Biochemist: How does a nanobody grip a patch where small nonpolar side chains and glycine-rich loops lie among charged groups? Polar atoms stripped of water need new partners.

Structural biologist: That is the problem on this bacterial BtpA/SgcQ family protein. All structures and binding outcomes here are computational predictions, presumably reasonable guesses but not measured results.

Biochemist: We number sequentially along each chain, without an antibody scheme.

The target: MNRFRALFPGDKTIIGMIHLPPLPGYPESRGIDHAIQHAVADLHVLEQAGVDGVWIENEYDRPHRVTAEPETIAAMTAITRTVVQESNGVIVGCEILLNDPKASLAVARMSGAGFIRTDYFVDAMTRPEYGEFEIDADNLLIYRSAIDADDILILADIQVKYARMIRKRPLRESAQLACEKQADAIVVTGDLTGDAPVVEHLREAAKGVAASGQDTPILIGSGLDAKNATTLLADCGGAIVGTALMRDKAVDAGSVRALMRSLGN

The starting nanobody, our first incumbent: QVQLQESGGGLVQAGGSLRLSCAASGSTGRILIMGWYRQAPGKEREFVAAIRRRGSTDYADSVKGRFTISRDNAKNTVYLQMNSLKPEDTAVYYCAVYEGYRSSRLYWGQGTQVTVSS

Backbone model:
């Protein structure tokens, strides 16, 4: 049975993104209470629009760190726990950017969040400004069990487009391996930040999922909006939606309602 | 923490009706999703229906129009009204709930047998 569908029933799951303002530890931070108020406001807009889940990330901690500092973990825990407590219908998830899925799991476990996203799960990748990203999916799964978090889902990007593959392989092979490493969903992104994937990428990932013998959902991880949603969702099980639904770095109620209406909500 | 008690199963003739109930106790938070799954002998467990805290529902295609899910948030209880039952509805029916407070836990009931005779 597919664990993802136990938290997200229905055929097409929509997870709305909450982009946090700069957190304590960054000079532009307006403090933890401001970040909490921002996150709760976005939660209410997304929840009223009928999304299935929300996903919290430290987008505006600039520059990002590869692994989290103690103050970032503490801030993310406080914010995520408050969002979980305020939720009246949506499943809450979190991610600490750029590559600290153990910290993300720890935050989720302590906060009551139901899932994390990780940009790097099975693919060895590099970015000019950050170098090579260390990955060890088996070690991550061991950690999840060690902190009593086996029920927390891992939504795993494959071949994330912001980075370059160290060893090239077809997208289907990354999808198959992610399923074999027990990803609870596969996330496919476009070529640039904010771009949607093309249908061929979704179908290629689907071949990899099929080859694994599992029914792991494929989610669009970027670029979904009201204009492309019907076309792209015909070939996958949902989307994590962000910048297309935002204005002035906050969720725009009109934009999220327009998307949800285009999906028959 | 959360304990689930299913009831309402039994033997019924084809075309008949049953109402399943599942009461959740021990919750310290909000139960965001409540649902029903079923497993026939020799088959994998399959989704039947789910209802979210705010009332929206989802159904498997095989039960749409015949089954209705509802919940009572004050009692933390979910119901499945099963009408026009068919022999292929024979299965153990499991309640499942997701609690989104303190721990993100998915809880399963022990199951209740539904048998539809032809």

Swaps are always in the nanobody. What about Arg30Gln/Gly100Leu/Ser103Leu/Ser104Thr?

Structural biologist: Arg30 in CDR1 hydrogen-bonds to the target's Gln85 and Ser87 backbone. In CDR3, Gly100 grazes target Val84 and Gly112, Ser103 grazes target Arg109, and Ser104 bonds to the target's Ala113 backbone. The variant is expected to be a much weaker binder. It has no reliable pose, and no single swap can be blamed.

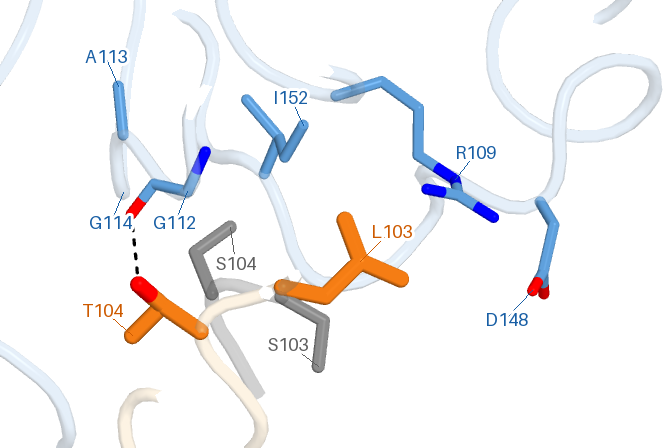
Ser104Thr and Ser103Leu near target Arg109, Gly112 and Ala113, with old side chains gray, new ones orange and target residues blue. Each close-up shows one of several predicted models, with close polar atoms joined by dashes; the discussion ignores those that don't recur across predictions.

Biochemist: And Arg52Lys/Asp58Val, in CDR2?

Structural biologist: Arg52 forms a salt bridge with target Asp52 and bonds to the target's Pro9 backbone; Asp58 lies against target Pro9 and Gly10. Expected binding is about unchanged, so the incumbent stays. Lysine keeps the bridge and valine still meets Pro9, which may be enough.

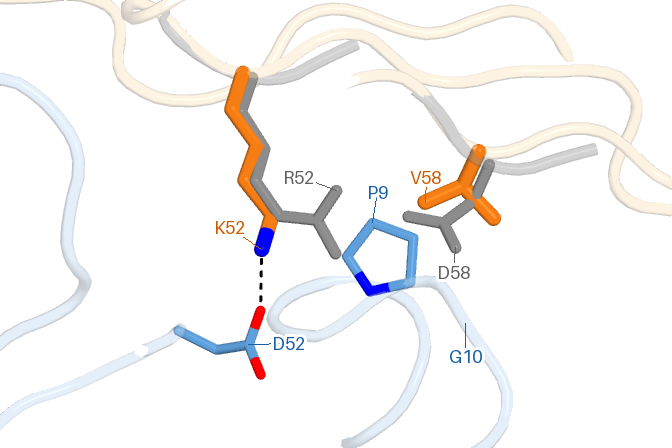
Arg52Lys and Asp58Val beside target Pro9, Gly10 and Asp52.

Biochemist: What of Leu32Trp/Ile33Val/Arg54Tyr/Ser104His?

Structural biologist: Leu32 and Ile33 in CDR1 rest on target Ile91, Ile33 also on Pro9. Arg54 in CDR2 reaches target Glu47, Asn88 and Gly89, and Ser104 holds the target backbone. We expect a far weaker binder. No dependable pose emerges; the new rings might crowd the interface.

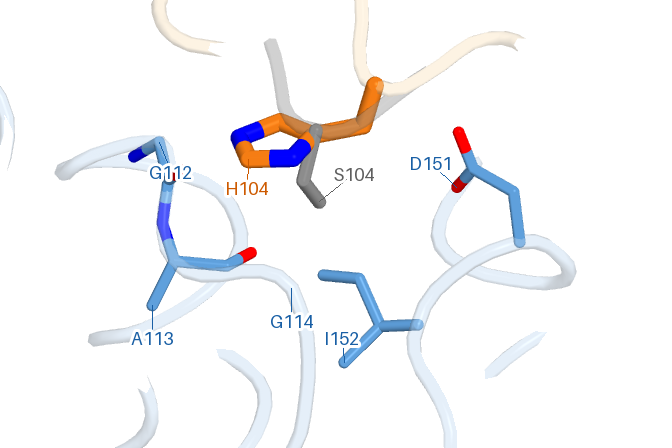
Ser104His near target Gly112, Ala113 and Ile152.

Biochemist: Arg52Tyr alone?

Structural biologist: This replaces the partner of target Asp52 and Pro9. Expected binding falls sharply, with no trustworthy pose. Since lysine is tolerated, the missing positive charge is a likely cause, though the ring's shape may matter too.

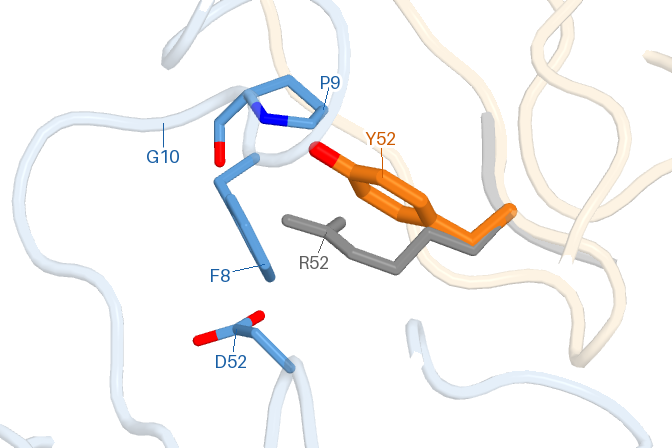
Arg52Tyr laid onto the earlier design's pose, near target Pro9 and Asp52.

Biochemist: How about Asp58Tyr/Tyr101Gly?

Structural biologist: Asp58 sits on target Pro9 and Gly10, and Tyr101 in CDR3 on target Gln85. This is expected to be a stronger binder and becomes the incumbent. Tyr58 covers the same pair, while Gly101 brushes target Val84, Ser111 and Gly112. Aromatic rings suit proline, and glycine may let the loop settle, but this step cannot separate those effects.

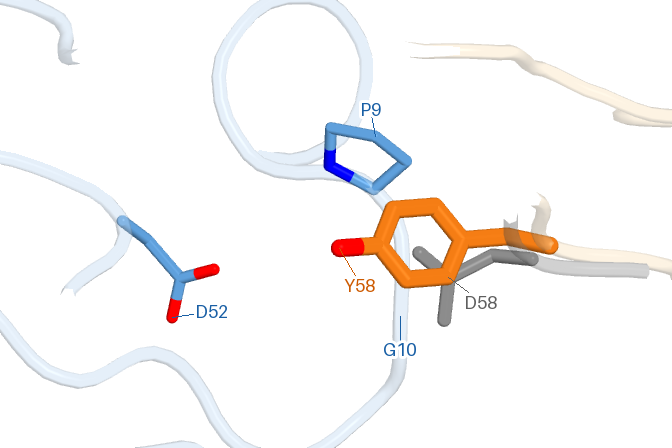
Asp58Tyr beside target Pro9 and Gly10.

Biochemist: What does Ile33Val do by itself?

Structural biologist: Ile33 now touches target Leu7, Pro9 and Ile91. A stronger binder is expected, and we keep the swap. Valine retains only Pro9, and the nanobody's Arg53 and Arg54 lose polar links, so the contacts don't explain the gain.

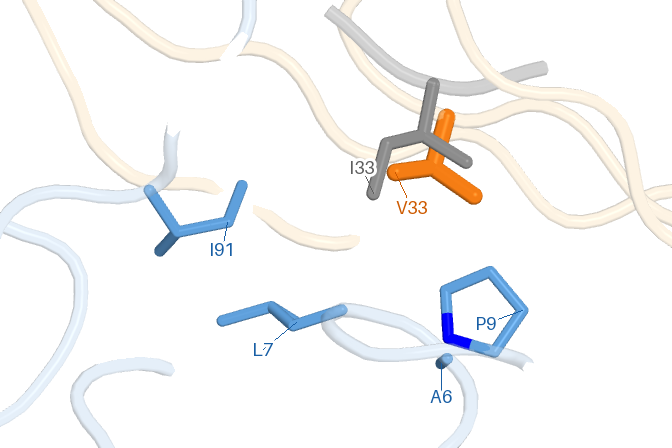
Ile33Val among target Leu7, Pro9 and Ile91.

Biochemist: Then Ser104Ala/Arg105Ile, in CDR3?

Structural biologist: Ser104 bonds to the target's Ala113 backbone; Arg105 pairs with target Asp148, close to the like-charged Arg109. The pair is expected to make a much weaker binder. Both replacements only skim the target, and the nanobody's Leu106 loses its hold on target Ala6 and Asp151. Removing polar anchors probably loosens the loop.

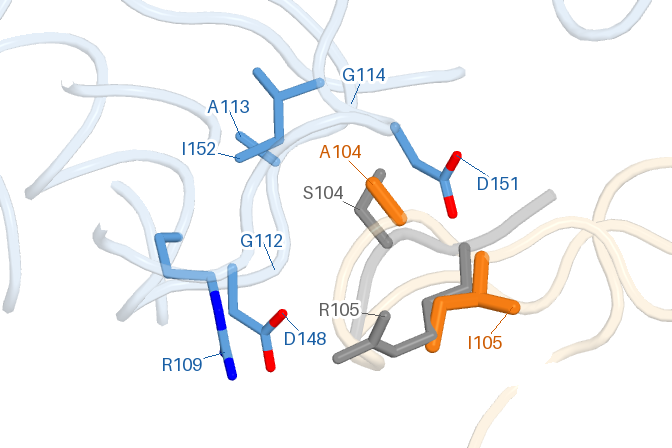
Ser104Ala and Arg105Ile near target Ala113, Asp148 and Asp151.

Biochemist: And Arg52Phe/Tyr58Trp/Gly101Asp/Arg105His?

Structural biologist: The arginines pair with target Asp52 and Asp148, Tyr58 covers target Pro9 and Gly10, and Gly101 lies near target Gly112. Far weaker binding is expected, and the pose is uncertain. Another uncharged ring at 52 echoes the tyrosine result, though any of these swaps could contribute.

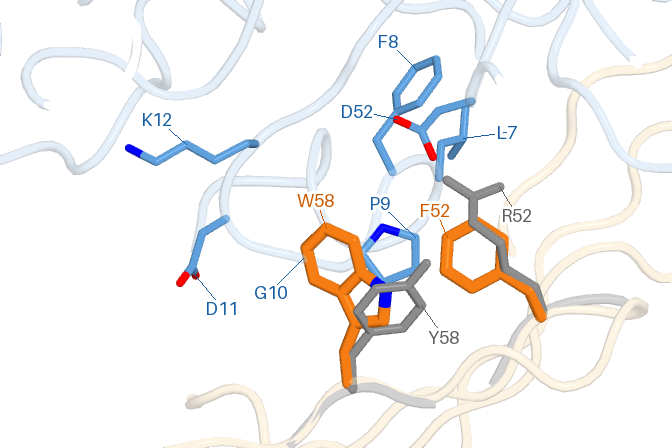
Arg52Phe and Tyr58Trp laid onto the earlier design's pose, near target Pro9, Gly10 and Asp52.

Biochemist: What about Ala50Met/Tyr98Thr/Ser104Val/Arg105Asn?

Structural biologist: Ala50 in CDR2 touches target Pro9, and Tyr98 in CDR3 target Leu7 and Ile91; Ser104 and Arg105 hold target Ala113 and Asp148. The model expects a much weaker binder and cannot place it reliably. Packing and polar links change together, leaving the cause open.

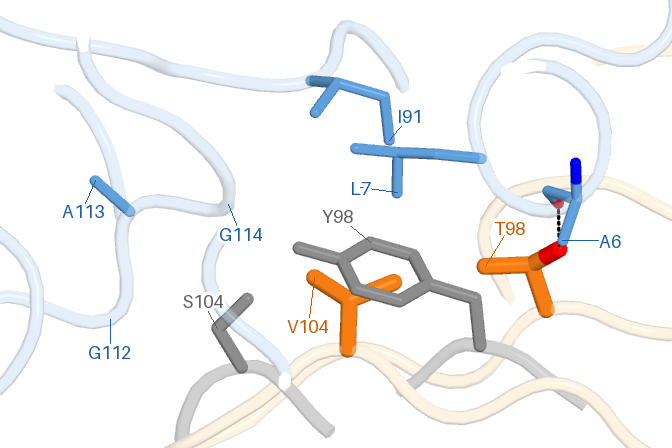
Ser104Val and Tyr98Thr near target Leu7, Ile91 and Ala113.

Biochemist: Tyr98Ile on its own?

Structural biologist: The tyrosine spans target Leu7 and Ile91. Replacing it is expected to weaken binding greatly. Isoleucine reaches only Leu7, and the nanobody's Leu106 loses its backbone bond to target Asp151. Being hydrophobic seems insufficient; the ring's reach may brace CDR3.

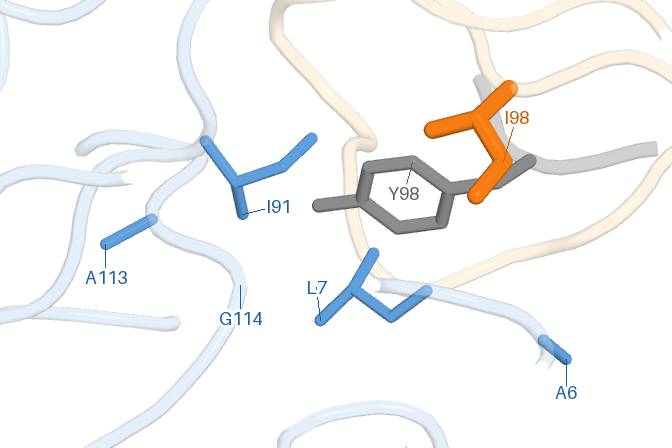
Tyr98Ile beside target Leu7 and Ile91.

Biochemist: How does Arg53Tyr fare?

Structural biologist: Arg53 in CDR2 now hardly meets target Asn88. The variant is expected to be a stronger binder and takes over as incumbent. Tyr53 lies on target Gly89, while the nanobody's Leu32 gains Gly89 and Val33 gains Leu7. Glycine leaves its backbone exposed, which plausibly suits a flat ring.

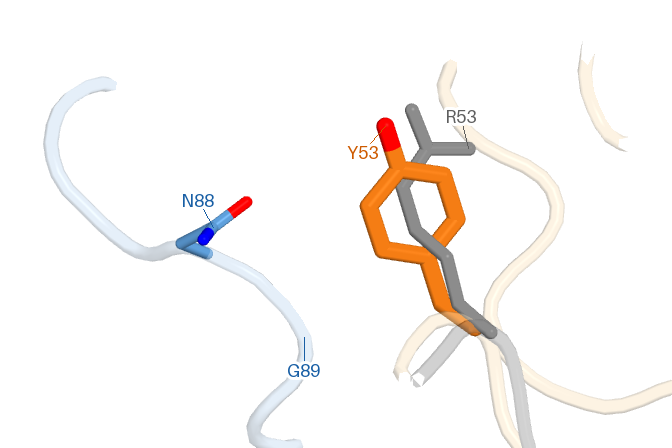
Arg53Tyr beside target Asn88 and Gly89.

Biochemist: And Arg30Lys?

Structural biologist: Arg30 hydrogen-bonds to the target's Ser87 backbone and to Asn88. We expect neither a stronger nor a weaker binder, so arginine stays. Lysine makes the same bonds, apparently serving equally well as a donor.

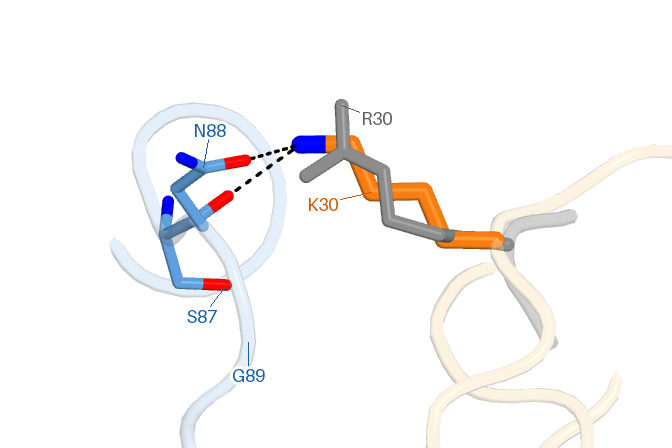
Arg30Lys near target Ser87 and Asn88.

Biochemist: What of Thr28Gly/Arg30Ile/Ile31Leu/Leu106Phe?

Structural biologist: In CDR1, Thr28 and Ile31 have no lasting contact, while Arg30 makes those bonds. Leu106 in CDR3 touches target Ala6, its backbone bonding to target Asp151. Together they give an expected stronger binder, the new incumbent. Gly28 and Leu31 remain clear of the target, and Ile30 only grazes Ser87. Phe106 spreads over target Ala6, Leu7 and Asp151, while Tyr98 and Gly101 gain bonds to the target's Asp151 and Gly112 backbone. Better CDR3 seating is plausible, but no swap is isolated.

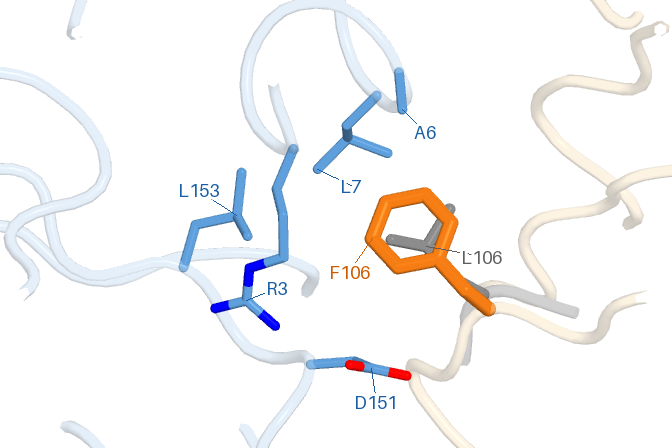
Leu106Phe beside target Ala6, Leu7 and Asp151.

Biochemist: And Gly101Pro/Arg105Asp?

Structural biologist: Gly101 bonds backbone to backbone with target Gly112; Arg105 now just brushes target Asp148 and Asp151. A far weaker binder is expected, with no convincing pose. Proline restricts the backbone and lacks an amide hydrogen, and aspartate would face like charges; either could be responsible.

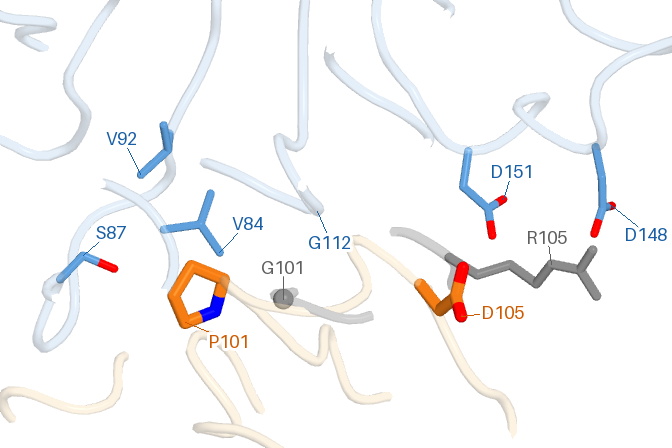
Gly101Pro and Arg105Asp near target Gly112, Asp148 and Asp151.

Biochemist: How about Ile30Arg/Arg54Tyr?

Structural biologist: Ile30 grazes target Ser87, and Arg54 rests on target Asn88. This is expected to be a weaker binder. Arg30 doesn't recover its bonds, and although Tyr54 keeps Asn88, neighboring Tyr53 loses target Asn88 and Gly89. The adjacent rings may compete for room.

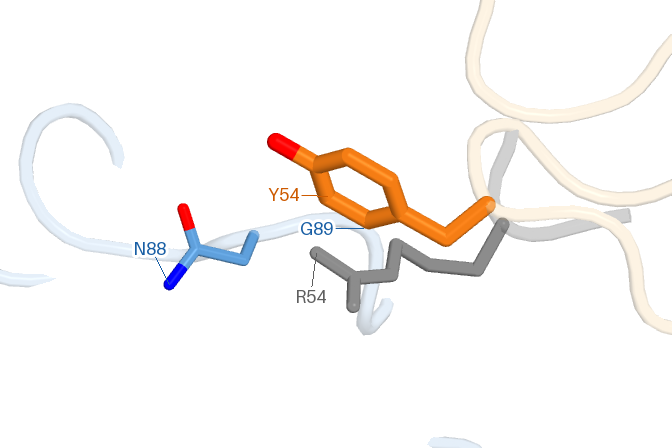
Arg54Tyr beside target Asn88 and Gly89.

Biochemist: What happens with Tyr58Asp?

Structural biologist: Tyr58 covers target Pro9 and Gly10. Restoring aspartate gives an expected weaker binder. It touches both and even bonds to Gly10's backbone, but Tyr98 loses target Gly114 and Asp151. The ring's broad face seems worth more than that extra bond.

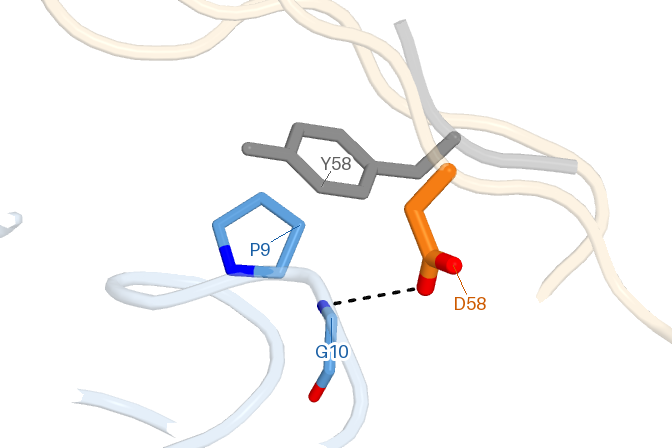
Tyr58Asp beside target Pro9 and Gly10.

Biochemist: Which design comes out best?

Structural biologist: The incumbent carrying Thr28Gly/Arg30Ile/Ile31Leu/Ile33Val/Arg53Tyr/Asp58Tyr/Tyr101Gly/Leu106Phe. It is expected to be a much stronger binder than the start, and its interface is confidently predicted.

Its sequence: QVQLQESGGGLVQAGGSLRLSCAASGSGGILLVMGWYRQAPGKEREFVAAIRYRGSTYYADSVKGRFTISRDNAKNTVYLQMNSLKPEDTAVYYCAVYEGGRSSRFYWGQGTQVTVSS

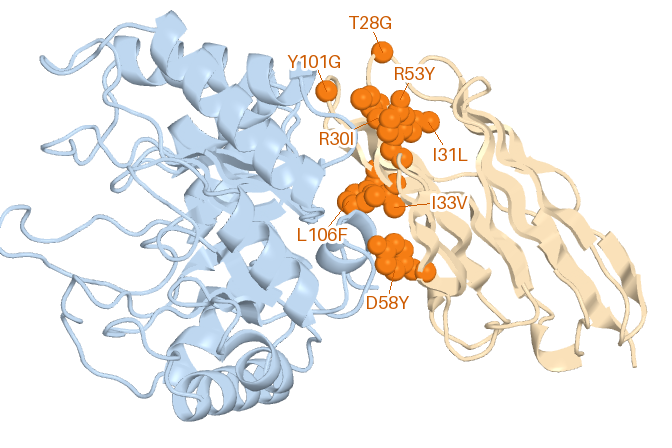
The whole final complex, target pale blue and nanobody pale orange, with side chains that differ from the start as orange spheres.

Biochemist: So what does this target want?

Structural biologist: The predictions favor a positive charge at nanobody position 52 facing target Asp52, and aromatic rings over shallow surfaces: Tyr53 on target Gly89, Tyr58 on Pro9 and Gly10, and Tyr98 on Leu7. At 33 they prefer valine to isoleucine. Phe106 over target Ala6 and Leu7, and small Gly101 and Ser104 bonding to the backbone around target Gly112, belong to the favored design, though none is tested alone. Framework Tyr37 and Trp108 cover target Met1, and position 30 need not be charged.

They argue against an uncharged ring at 52, a shorter aliphatic side chain at 98 and aspartate at 58. More tentatively, since the evidence comes from combined swaps, they discourage replacing Ser104 or Arg105, putting proline or aspartate at 101, and adding a second tyrosine at 54.